Biochemist: The target is the alcohol dehydrogenase-like C-terminal domain-containing protein from Aspergillaceae, and the binder is a 70-residue minibinder.
Target sequence: MGHCLKPRNVATDAVKTSYHAATRRAKVKPGQVAFLFDLGGLGFNALQIVLYRGARVIASDVRAELLDQGAQFGVPREDIVPAGKSVCDFVRERRLQGRIDTTLDFVGMHQTFQDAQHIIRRGGKLLCVGTLDEQNRVDMKIGIQKRLKIVF
Starting binder, the first template: SPELIRRVLRIAESYEREALAHPKNLNFLLQLMFLEFEDVAEEESEEDFQEGYRLLEREKRRIEAAVAAQ

The two are predicted to dock like this:
Amino acid sequence: MGHCLKPRNVATDAVKTSYHAATRRAKVKPGQVAFLFDLGGLGFNALQIVLYRGARVIASDVRAELLDQGAQFGVPREDIVPAGKSVCDFVRERRLQGRIDTTLDFVGMHQTFQDAQHIIRRGGKLLCVGTLDEQNRVDMKIGIQKRLKIVF
Amino acid sequence: SPELIRRVLRIAESYEREALAHPKNLNFLLQLMFLEFEDVAEEESEEDFQEGYRLLEREKRRIEAAVAAQ
Repeated sequence: MGHCLKPRNVATDAVKTSYHAATRRAKVKPGQVAFLFDLGGLGFNALQIVLYRGARVIASDVRAELLDQGAQFGVPREDIVPAGKSVCDFVRERRLQGRIDTTLDFVGMHQTFQDAQHIIRRGGKLLCVGTLDEQNRVDMKIGIQKRLKIVF
Repeated sequence: SPELIRRVLRIAESYEREALAHPKNLNFLLQLMFLEFEDVAEEESEEDFQEGYRLLEREKRRIEAAVAAQ
């Protein structure tokens, strides 16, 4: 750090991580659509940040109480994947193909990584936050056909 | 730097608006406010960075007072 006095740390490491994921790394812009996997601590912070930036959130989590928290904060229920519902089926049924600009995956499991690759638009940005699961594999055919930006 | 000062005040105004609308989120919003400042001021000289930071700390206290007065 090149500054003489460090500012007092106002932000926790978790808030910083979520902020940089949504801003510097994913570069979410107003009017865009971001799909968030996992609404735990990092994901719920990111949900708030994305909404404050004027973007739309679509969210998935296996835990219904966390989906309720997202809805209470301001994500319309129609933009919340029901617990147990397939993410790909939800996107297809809601006619969201081509509409998802960025995916933010706070889980980093094989299934969420595969779902993100399938639901994201051509040229979209797929962000994986903080995990390298051995089973995570880029599908070269999907990646090439969609010209994806994959950010770790 | 006059440019940085103006940007700091714009950042503070934006987060003040959100904090008044959602006072229970004040602490979270103030964290975001400083993170946004750090991004904006990343390439500023040390002197200009510290000047902007001091201004933002004054804005933080002003925002806290405004929320408390509701």
Both the structures and the binding effects we discuss are computed, not measured. The first step makes four replacements: F34Y, E38I and V40I in helix 2, and S45P in the loop after it. F34 touches the target's V10, while the other three have no steady target contact. What happens?

Structural biologist: Computed binding goes up, so all four carry forward into the template. Y34 stays on the target's V10, I38 now reaches R8 and V10, and the binder's unchanged E46 gains contact with L5. The added greasy surface of I38 beside V10 may help, but the four replacements aren't separated.

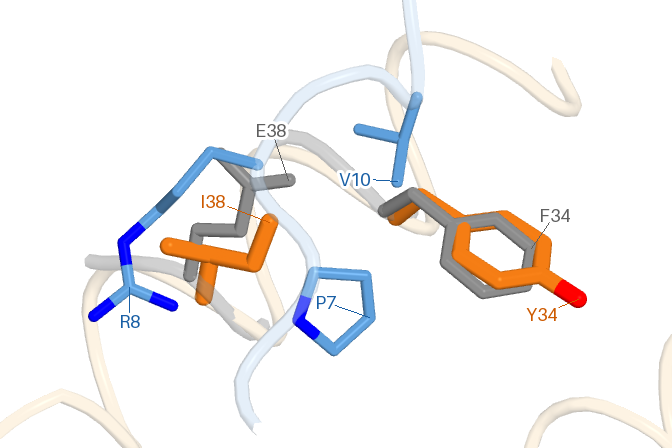
Close-up of E38I and F34Y, with the old side chains gray, the new ones orange and the target's P7, R8 and V10 blue. Only one of the repeated predictions is pictured each time, with dashes for its possible hydrogen bonds; a bond that most other predictions lack is treated as absent in the text.

Biochemist: The next step pairs L35N in helix 2 with E46D in helix 3. L35 nestles against the target's V10, A11, K16 and Y19, and E46 touches L5. Does a polar side chain work at 35?

Structural biologist: The pair is predicted to diminish binding by a wide margin, and the template stays. The model finds no reliable pose, so there are no new contacts to read. Asparagine is shorter and more polar than leucine, which probably suits this largely greasy patch poorly. E46D keeps its charge, though its share is unknown.

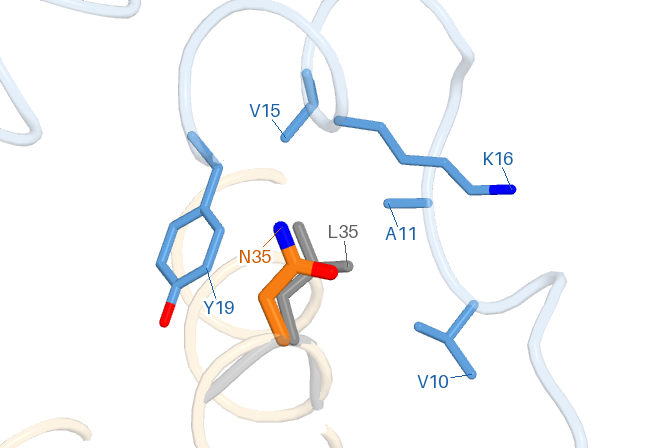
Close-up of L35N laid onto the earlier design's pose, with the target's V10, A11, V15, K16 and Y19.

Biochemist: Now L32M in helix 2 and E44L in the loop. L32 sits on the target's Y19 and I49, and E44 uses its backbone to hydrogen-bond K6.

Structural biologist: This version is expected to be a weaker binder, so it isn't kept. M32 holds I49 and picks up Y52 but lets go of Y19, a possible cost. L44 keeps the hydrogen bond to K6, as a backbone contact can when the side chain changes.

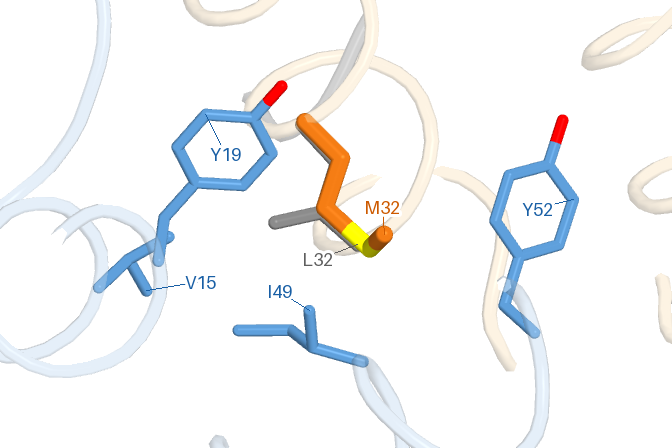
Close-up of L32M, with the target's V15, Y19, I49 and Y52.

Biochemist: The following step combines S14D in helix 1 with F28H and L32Y in helix 2. S14 has no steady contact. F28 fills a site formed by the target's V15, N45, Q48 and I49, and L32 still meets Y19 and I49.

Structural biologist: The trio is computed to be strongly unfavorable, and the template is unchanged. No dependable pose emerges. Histidine is more polar than phenylalanine, so it may be a poorer partner for V15 and I49, but L32Y changes the neighboring contact at the same time.

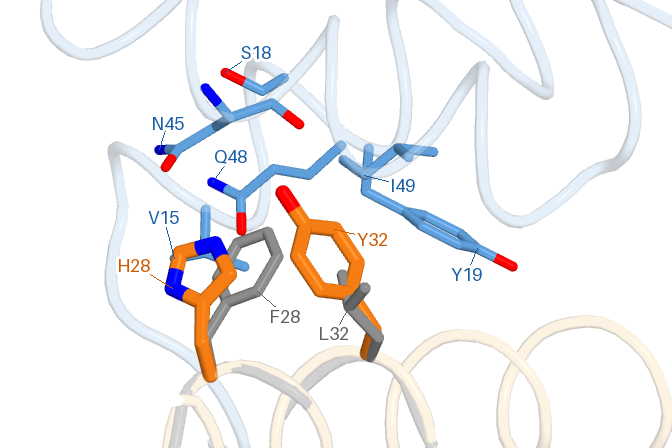
Close-up of F28H and L32Y laid onto the earlier design's pose, with the target's V15, S18, Y19, N45, Q48 and I49.

Biochemist: Four replacements come next: Y15A in helix 1, Q31N and D39E in helix 2, and F49H in helix 3. Y15 has no steady contact. Q31 touches the target's A11 and V15, and its side chain hydrogen-bonds the backbone of T12. D39 hydrogen-bonds Y19 and forms a salt bridge with R24, and F49 rests on K6 and P7.

Structural biologist: Computed binding goes down steeply, and the template holds. The model can't place this binder with confidence, so the contacts don't show which replacement matters. D39E keeps the negative charge, so lost charge is not the explanation at that position.

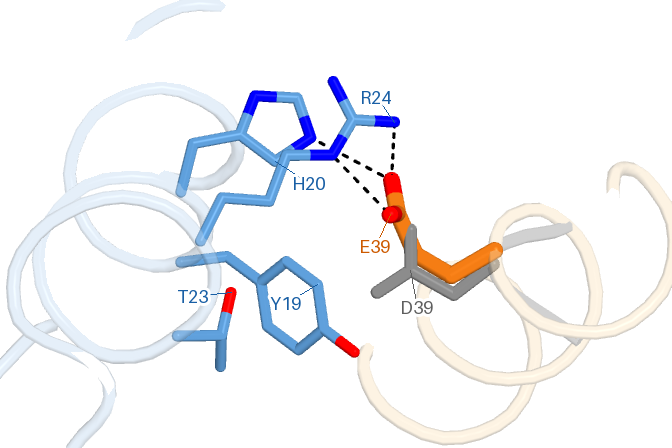
Close-up of D39E, with the target's Y19, H20, T23 and R24.

Biochemist: What about F28W with Q31M, both in helix 2? F28 still fills the site around V15, N45, Q48 and I49, and Q31 still touches A11 and V15 while bonding to the backbone of T12.

Structural biologist: The pair is predicted to diminish binding greatly, so neither is adopted. Again there is no trustworthy pose. Tryptophan is larger than phenylalanine and may be too big for this site, though Q31M also removes a polar group that had a partner.

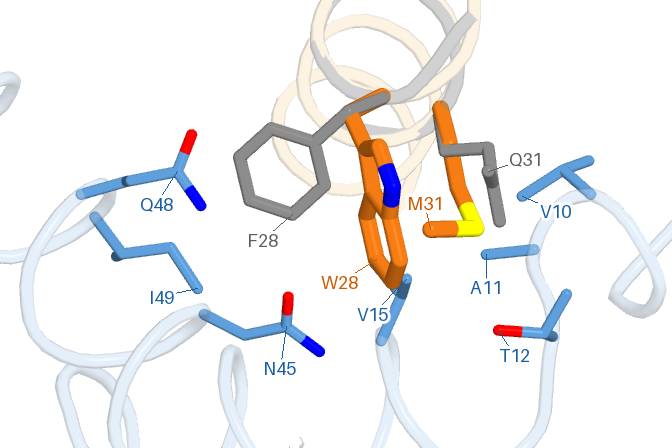
Close-up of F28W and Q31M laid onto the earlier design's pose, with the target's V10, A11, T12, V15, N45, Q48 and I49.

Biochemist: Next, two lysines go into helix 2, L35K and E42K. L35 covers the target's V10, A11, K16 and Y19. E42 pairs with R24 through its charge and with K6 through a backbone hydrogen bond.

Structural biologist: A much weaker binder is expected, and the template remains. The pose is lost. Both lysines bring positive charge toward a surface that already carries K16 and R24, so repulsion is a likely reason, though the two aren't tested apart.

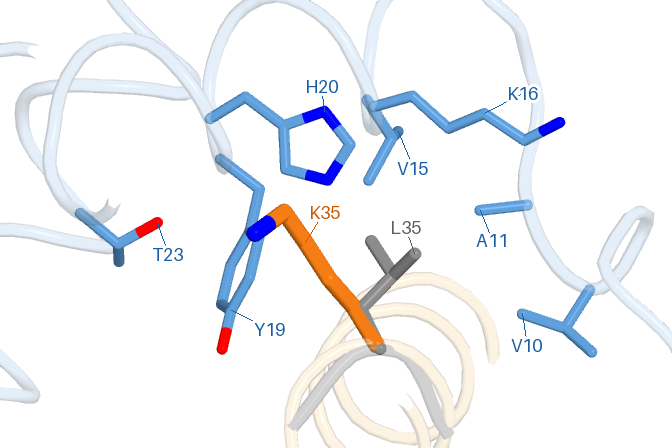
Close-up of L35K laid onto the earlier design's pose, with the target's V10, A11, V15, K16, Y19, H20 and T23.

Biochemist: Another step changes S14L and E18Y in helix 1, and Q50F and Y53A in helix 3. S14 is free of steady contacts and E18 touches the target's Y52. Q50 lies on L5 and its side chain hydrogen-bonds that residue's backbone, while Y53 covers P7.

Structural biologist: Taken together they are computed to be unfavorable, and the template stays. Y18 keeps Y52 and adds a side-chain hydrogen bond to its backbone, and N25 gains F73. In helix 3, however, F50 has only a marginal contact with H3, A53 only one with L5, and E46 loses L5. The thinner helix 3 contact may outweigh the gains.

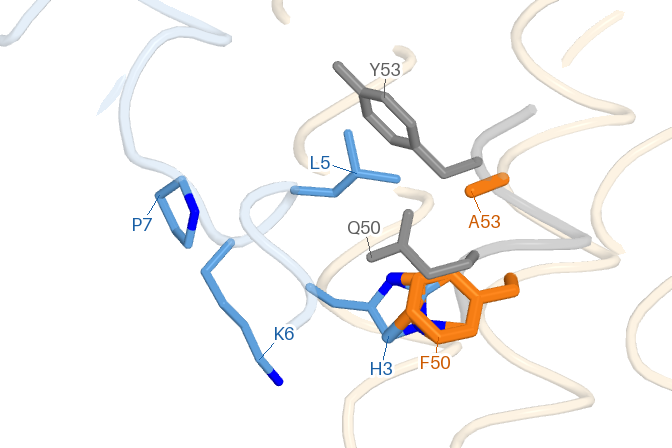
Close-up of Q50F and Y53A, with the target's H3, L5, K6 and P7.

Biochemist: L35 is replaced once more, this time by an aromatic: L35F, with E46R in helix 3. L35 has the same four partners, V10, A11, K16 and Y19, and E46 touches L5.

Structural biologist: Computed binding goes down sharply, and the pair is dropped. No confident placement survives. Phenylalanine is greasy like leucine but bulkier, so size may matter at 35. E46R also reverses a charge, which leaves the cause open.

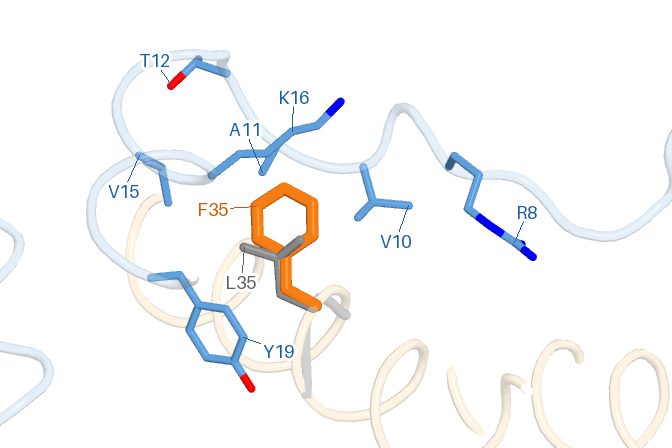
Close-up of L35F laid onto the earlier design's pose, with the target's R8, V10, A11, T12, V15, K16 and Y19.

Biochemist: Now E18L in helix 1 and H22N in the loop that follows. E18 touches the target's Y52, and H22 has no steady contact.

Structural biologist: This pair is predicted to boost binding, and both replacements join the template. L18 stays on Y52, and N22 comes just within reach of the same residue. An uncharged, greasy leucine plausibly suits the aromatic ring better than a glutamate does, though H22N may contribute.

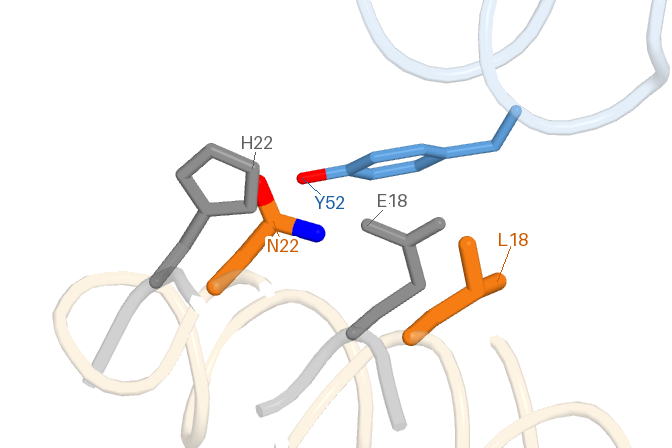
Close-up of E18L and H22N, with the target's Y52.

Biochemist: From that template, the step is I38G in helix 2 with E46V and Q50W in helix 3. I38 touches the target's V10, E46 touches L5, and Q50 only grazes L5 and K6.

Structural biologist: It is expected to be a weaker binder, so the template doesn't move. W50 gains C4, L5 and P7, and V46 shifts to C4. G38 contacts nothing, and L35 loses V10. Glycine has no side chain to offer at 38, and the extra contacts of W50 don't make up the difference.

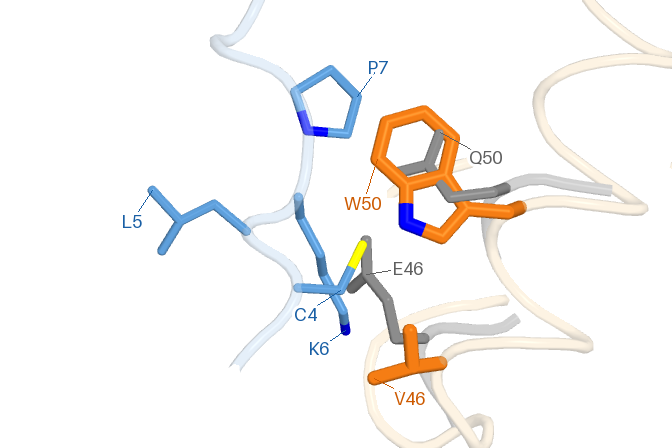
Close-up of Q50W and E46V, with the target's C4, L5, K6 and P7.

Biochemist: Then come Q31N and I38E in helix 2, with F49V in helix 3. Q31 touches A11 and V15 and bonds to the backbone of T12, I38 touches V10, and F49 covers K6 and P7.

Structural biologist: Computed binding goes up, and the three replacements enter the template. E38 forms salt bridges with the target's K6 and K16, a natural match of opposite charges and the likeliest help. N31 hydrogen-bonds N9 and keeps A11, while V49 touches nothing steadily. Elsewhere N22 settles on Y52, Y34 moves from V10 to P7, and D39 hydrogen-bonds H20. L35 loses V10, and E42 loses its backbone bond to K6.

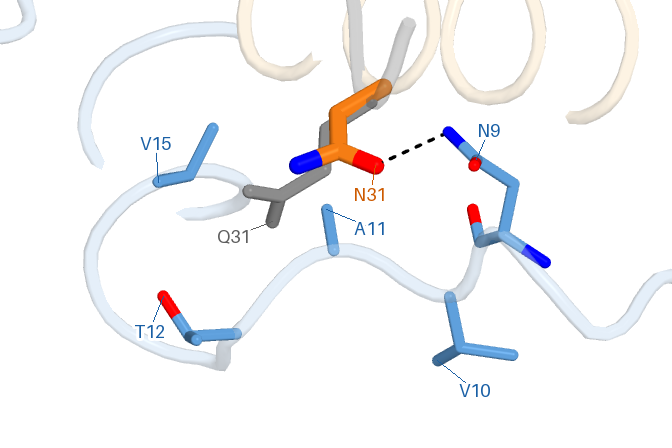
Close-up of Q31N, with the target's N9, V10, A11, T12 and V15.

Biochemist: The next trio is L18Y in helix 1, E36D in helix 2 and E57A in helix 3. L18 sits on the target's Y52, while E36 and E57 have only marginal contacts, with Y19 and P7.

Structural biologist: The trio is computed to be highly unfavorable, and the template is retained. Yet Y18 keeps Y52 and hydrogen-bonds its backbone, and D36 hydrogen-bonds Y19. A57 has no contact, N22 loses Y52, L35 loses V15, and E38 loses its salt bridge with K16. These contacts don't account for so large a drop.

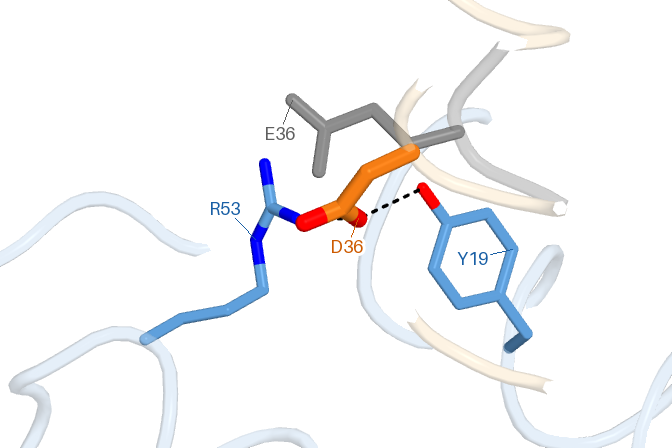
Close-up of E36D, with the target's Y19 and R53.

Biochemist: What of L18K, E36K and E38N together with Q50Y in helix 3? L18 is on Y52, E36 is near Y19, E38 pairs with K6 and K16, and Q50 touches L5.

Structural biologist: They are predicted to diminish binding heavily, and the template stands. No reliable pose is found. The set removes two negative charges and adds two positive ones against a lysine-bearing surface, which is a reasonable suspect.

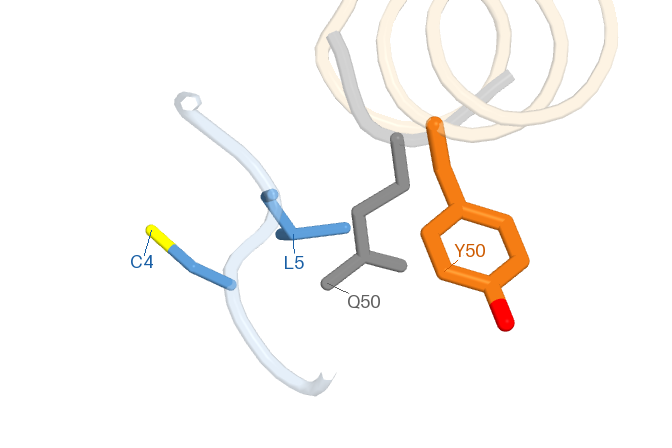
Close-up of Q50Y, with the target's C4 and L5.

Biochemist: F28L and L32T in helix 2 come with K60E in helix 3. F28 now reaches V15, N45, Q48, I49 and Y52, L32 touches I49, and K60 touches N9.

Structural biologist: A far weaker binder is expected, and nothing is carried forward. The pose dissolves here too. Leucine and threonine are both smaller than the residues they replace, so lost greasy contact is the likely trouble, with K60E unresolved.

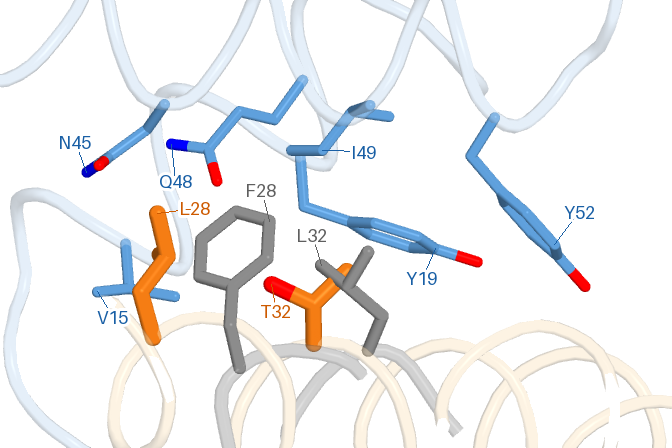
Close-up of F28L and L32T, with the target's V15, Y19, N45, Q48, I49 and Y52.

Biochemist: The following step is L30F in helix 2 and Y53L in helix 3. L30 only brushes the target's N9, and Y53 covers P7.

Structural biologist: Computed binding is essentially unchanged, so the template stays. F30 brushes N9 as before, and L53 gives up P7. The contact between Y53 and P7 may therefore count for little, unless L30F offsets its loss.

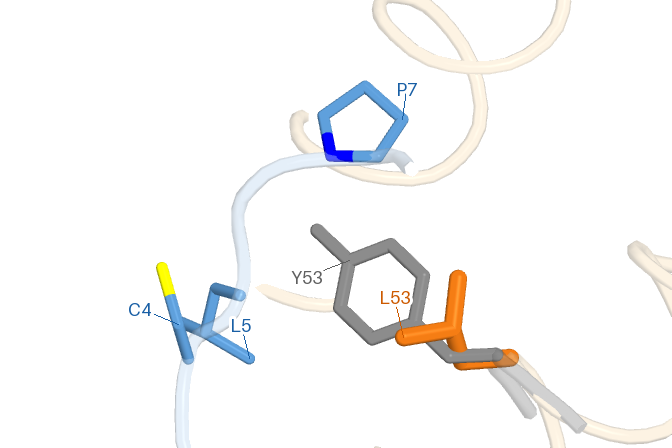
Close-up of Y53L, with the target's C4, L5 and P7.

Biochemist: Next are I5G in helix 1, N25D in the loop and K60R in helix 3. I5 has no steady contact, N25 hydrogen-bonds the target's Q48 and Y52, and K60 touches N9.

Structural biologist: Computed binding goes down by a large amount, and the template is kept. D25 holds Y52 but loses Q48, and R60 loses N9. F28 also loses N45, and L35 loses A11 and V15. The weakened contacts in helix 2 fit the drop, but which replacement causes them is unclear.

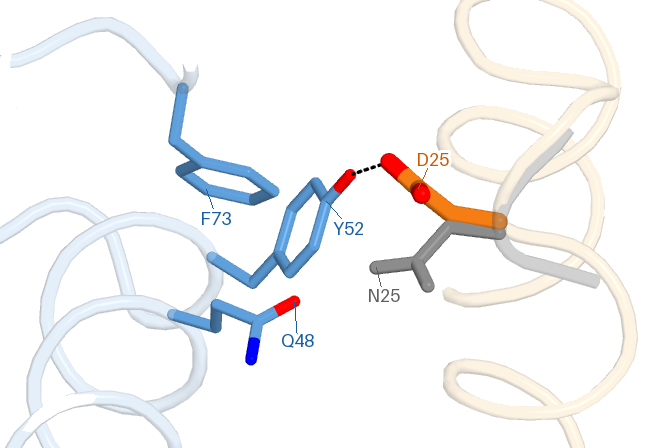
Close-up of N25D, with the target's Q48, Y52 and F73.

Biochemist: This step takes E38I and E42K in helix 2 with E57L in helix 3. E38 pairs with K6 and K16, E42 with R24, and E57 grazes P7.

Structural biologist: It is computed to be strongly unfavorable, and the template survives. I38 only grazes P7, K42 sits close to R24 with the same charge, and L57 touches nothing. N22, D39 and K60 lose Y52, H20 and N9. Losing the salt bridges and placing like charges together is the probable reason.

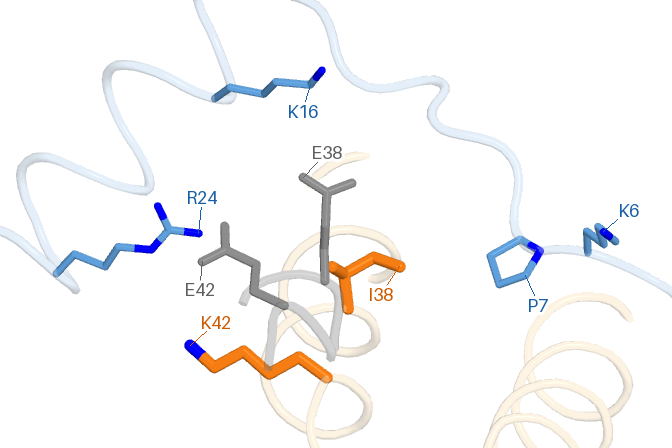
Close-up of E38I and E42K, with the target's K6, P7, K16 and R24.

Biochemist: Which design is the overall best?

Structural biologist: The template formed when Q31N, I38E and F49V came in. It is predicted to bind far better than the start, and position 38 is back to its original glutamate, now with charged partners.
Best design: SPELIRRVLRIAESYERLALANPKNLNFLLNLMYLEFEDIAEEEPEEDVQEGYRLLEREKRRIEAAVAAQ

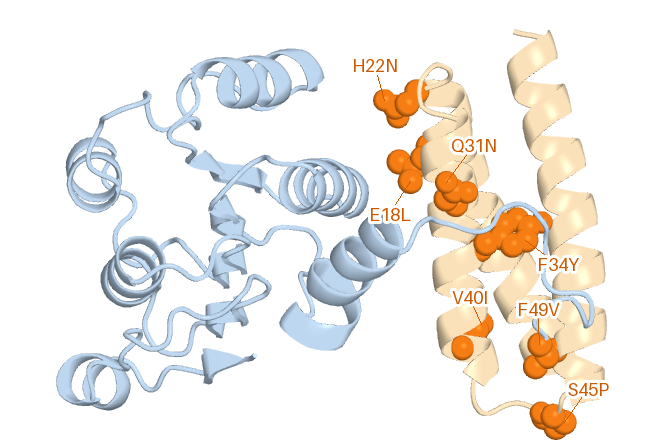
The whole complex, target pale blue and binder pale orange, with side chains that differ from the start as orange spheres.

Biochemist: So what does this target want from a binder?

Structural biologist: The predictions favor a greasy core in helix 2. Phenylalanine at 28 faces V15, I49 and Y52, and histidine, tryptophan and leucine all coincide with large drops. Leucine at 35 covers A11, V15, K16 and Y19, and asparagine, lysine and phenylalanine fare just as badly. Leucine at 32 is also favored over methionine, tyrosine and threonine. Every one of those tests included other replacements, so the pattern is suggestive, not proven.

Around that core, the target's K6, K16 and R24 call for acids at 38, 39 and 42. Isoleucine at 38 is acceptable early on but does poorly once glutamate has its salt bridges and E42K comes along. Added lysines are best avoided here. Near Y52, leucine at 18 is favored over glutamate, tyrosine or lysine, and asparagine at 25 looks worth keeping. Asparagine at 31 works in the best design, though it also appears in a failed set. In helix 3, glutamine at 50 is the safe choice, since no aromatic there comes with a gain, while 53 seems more forgiving of leucine.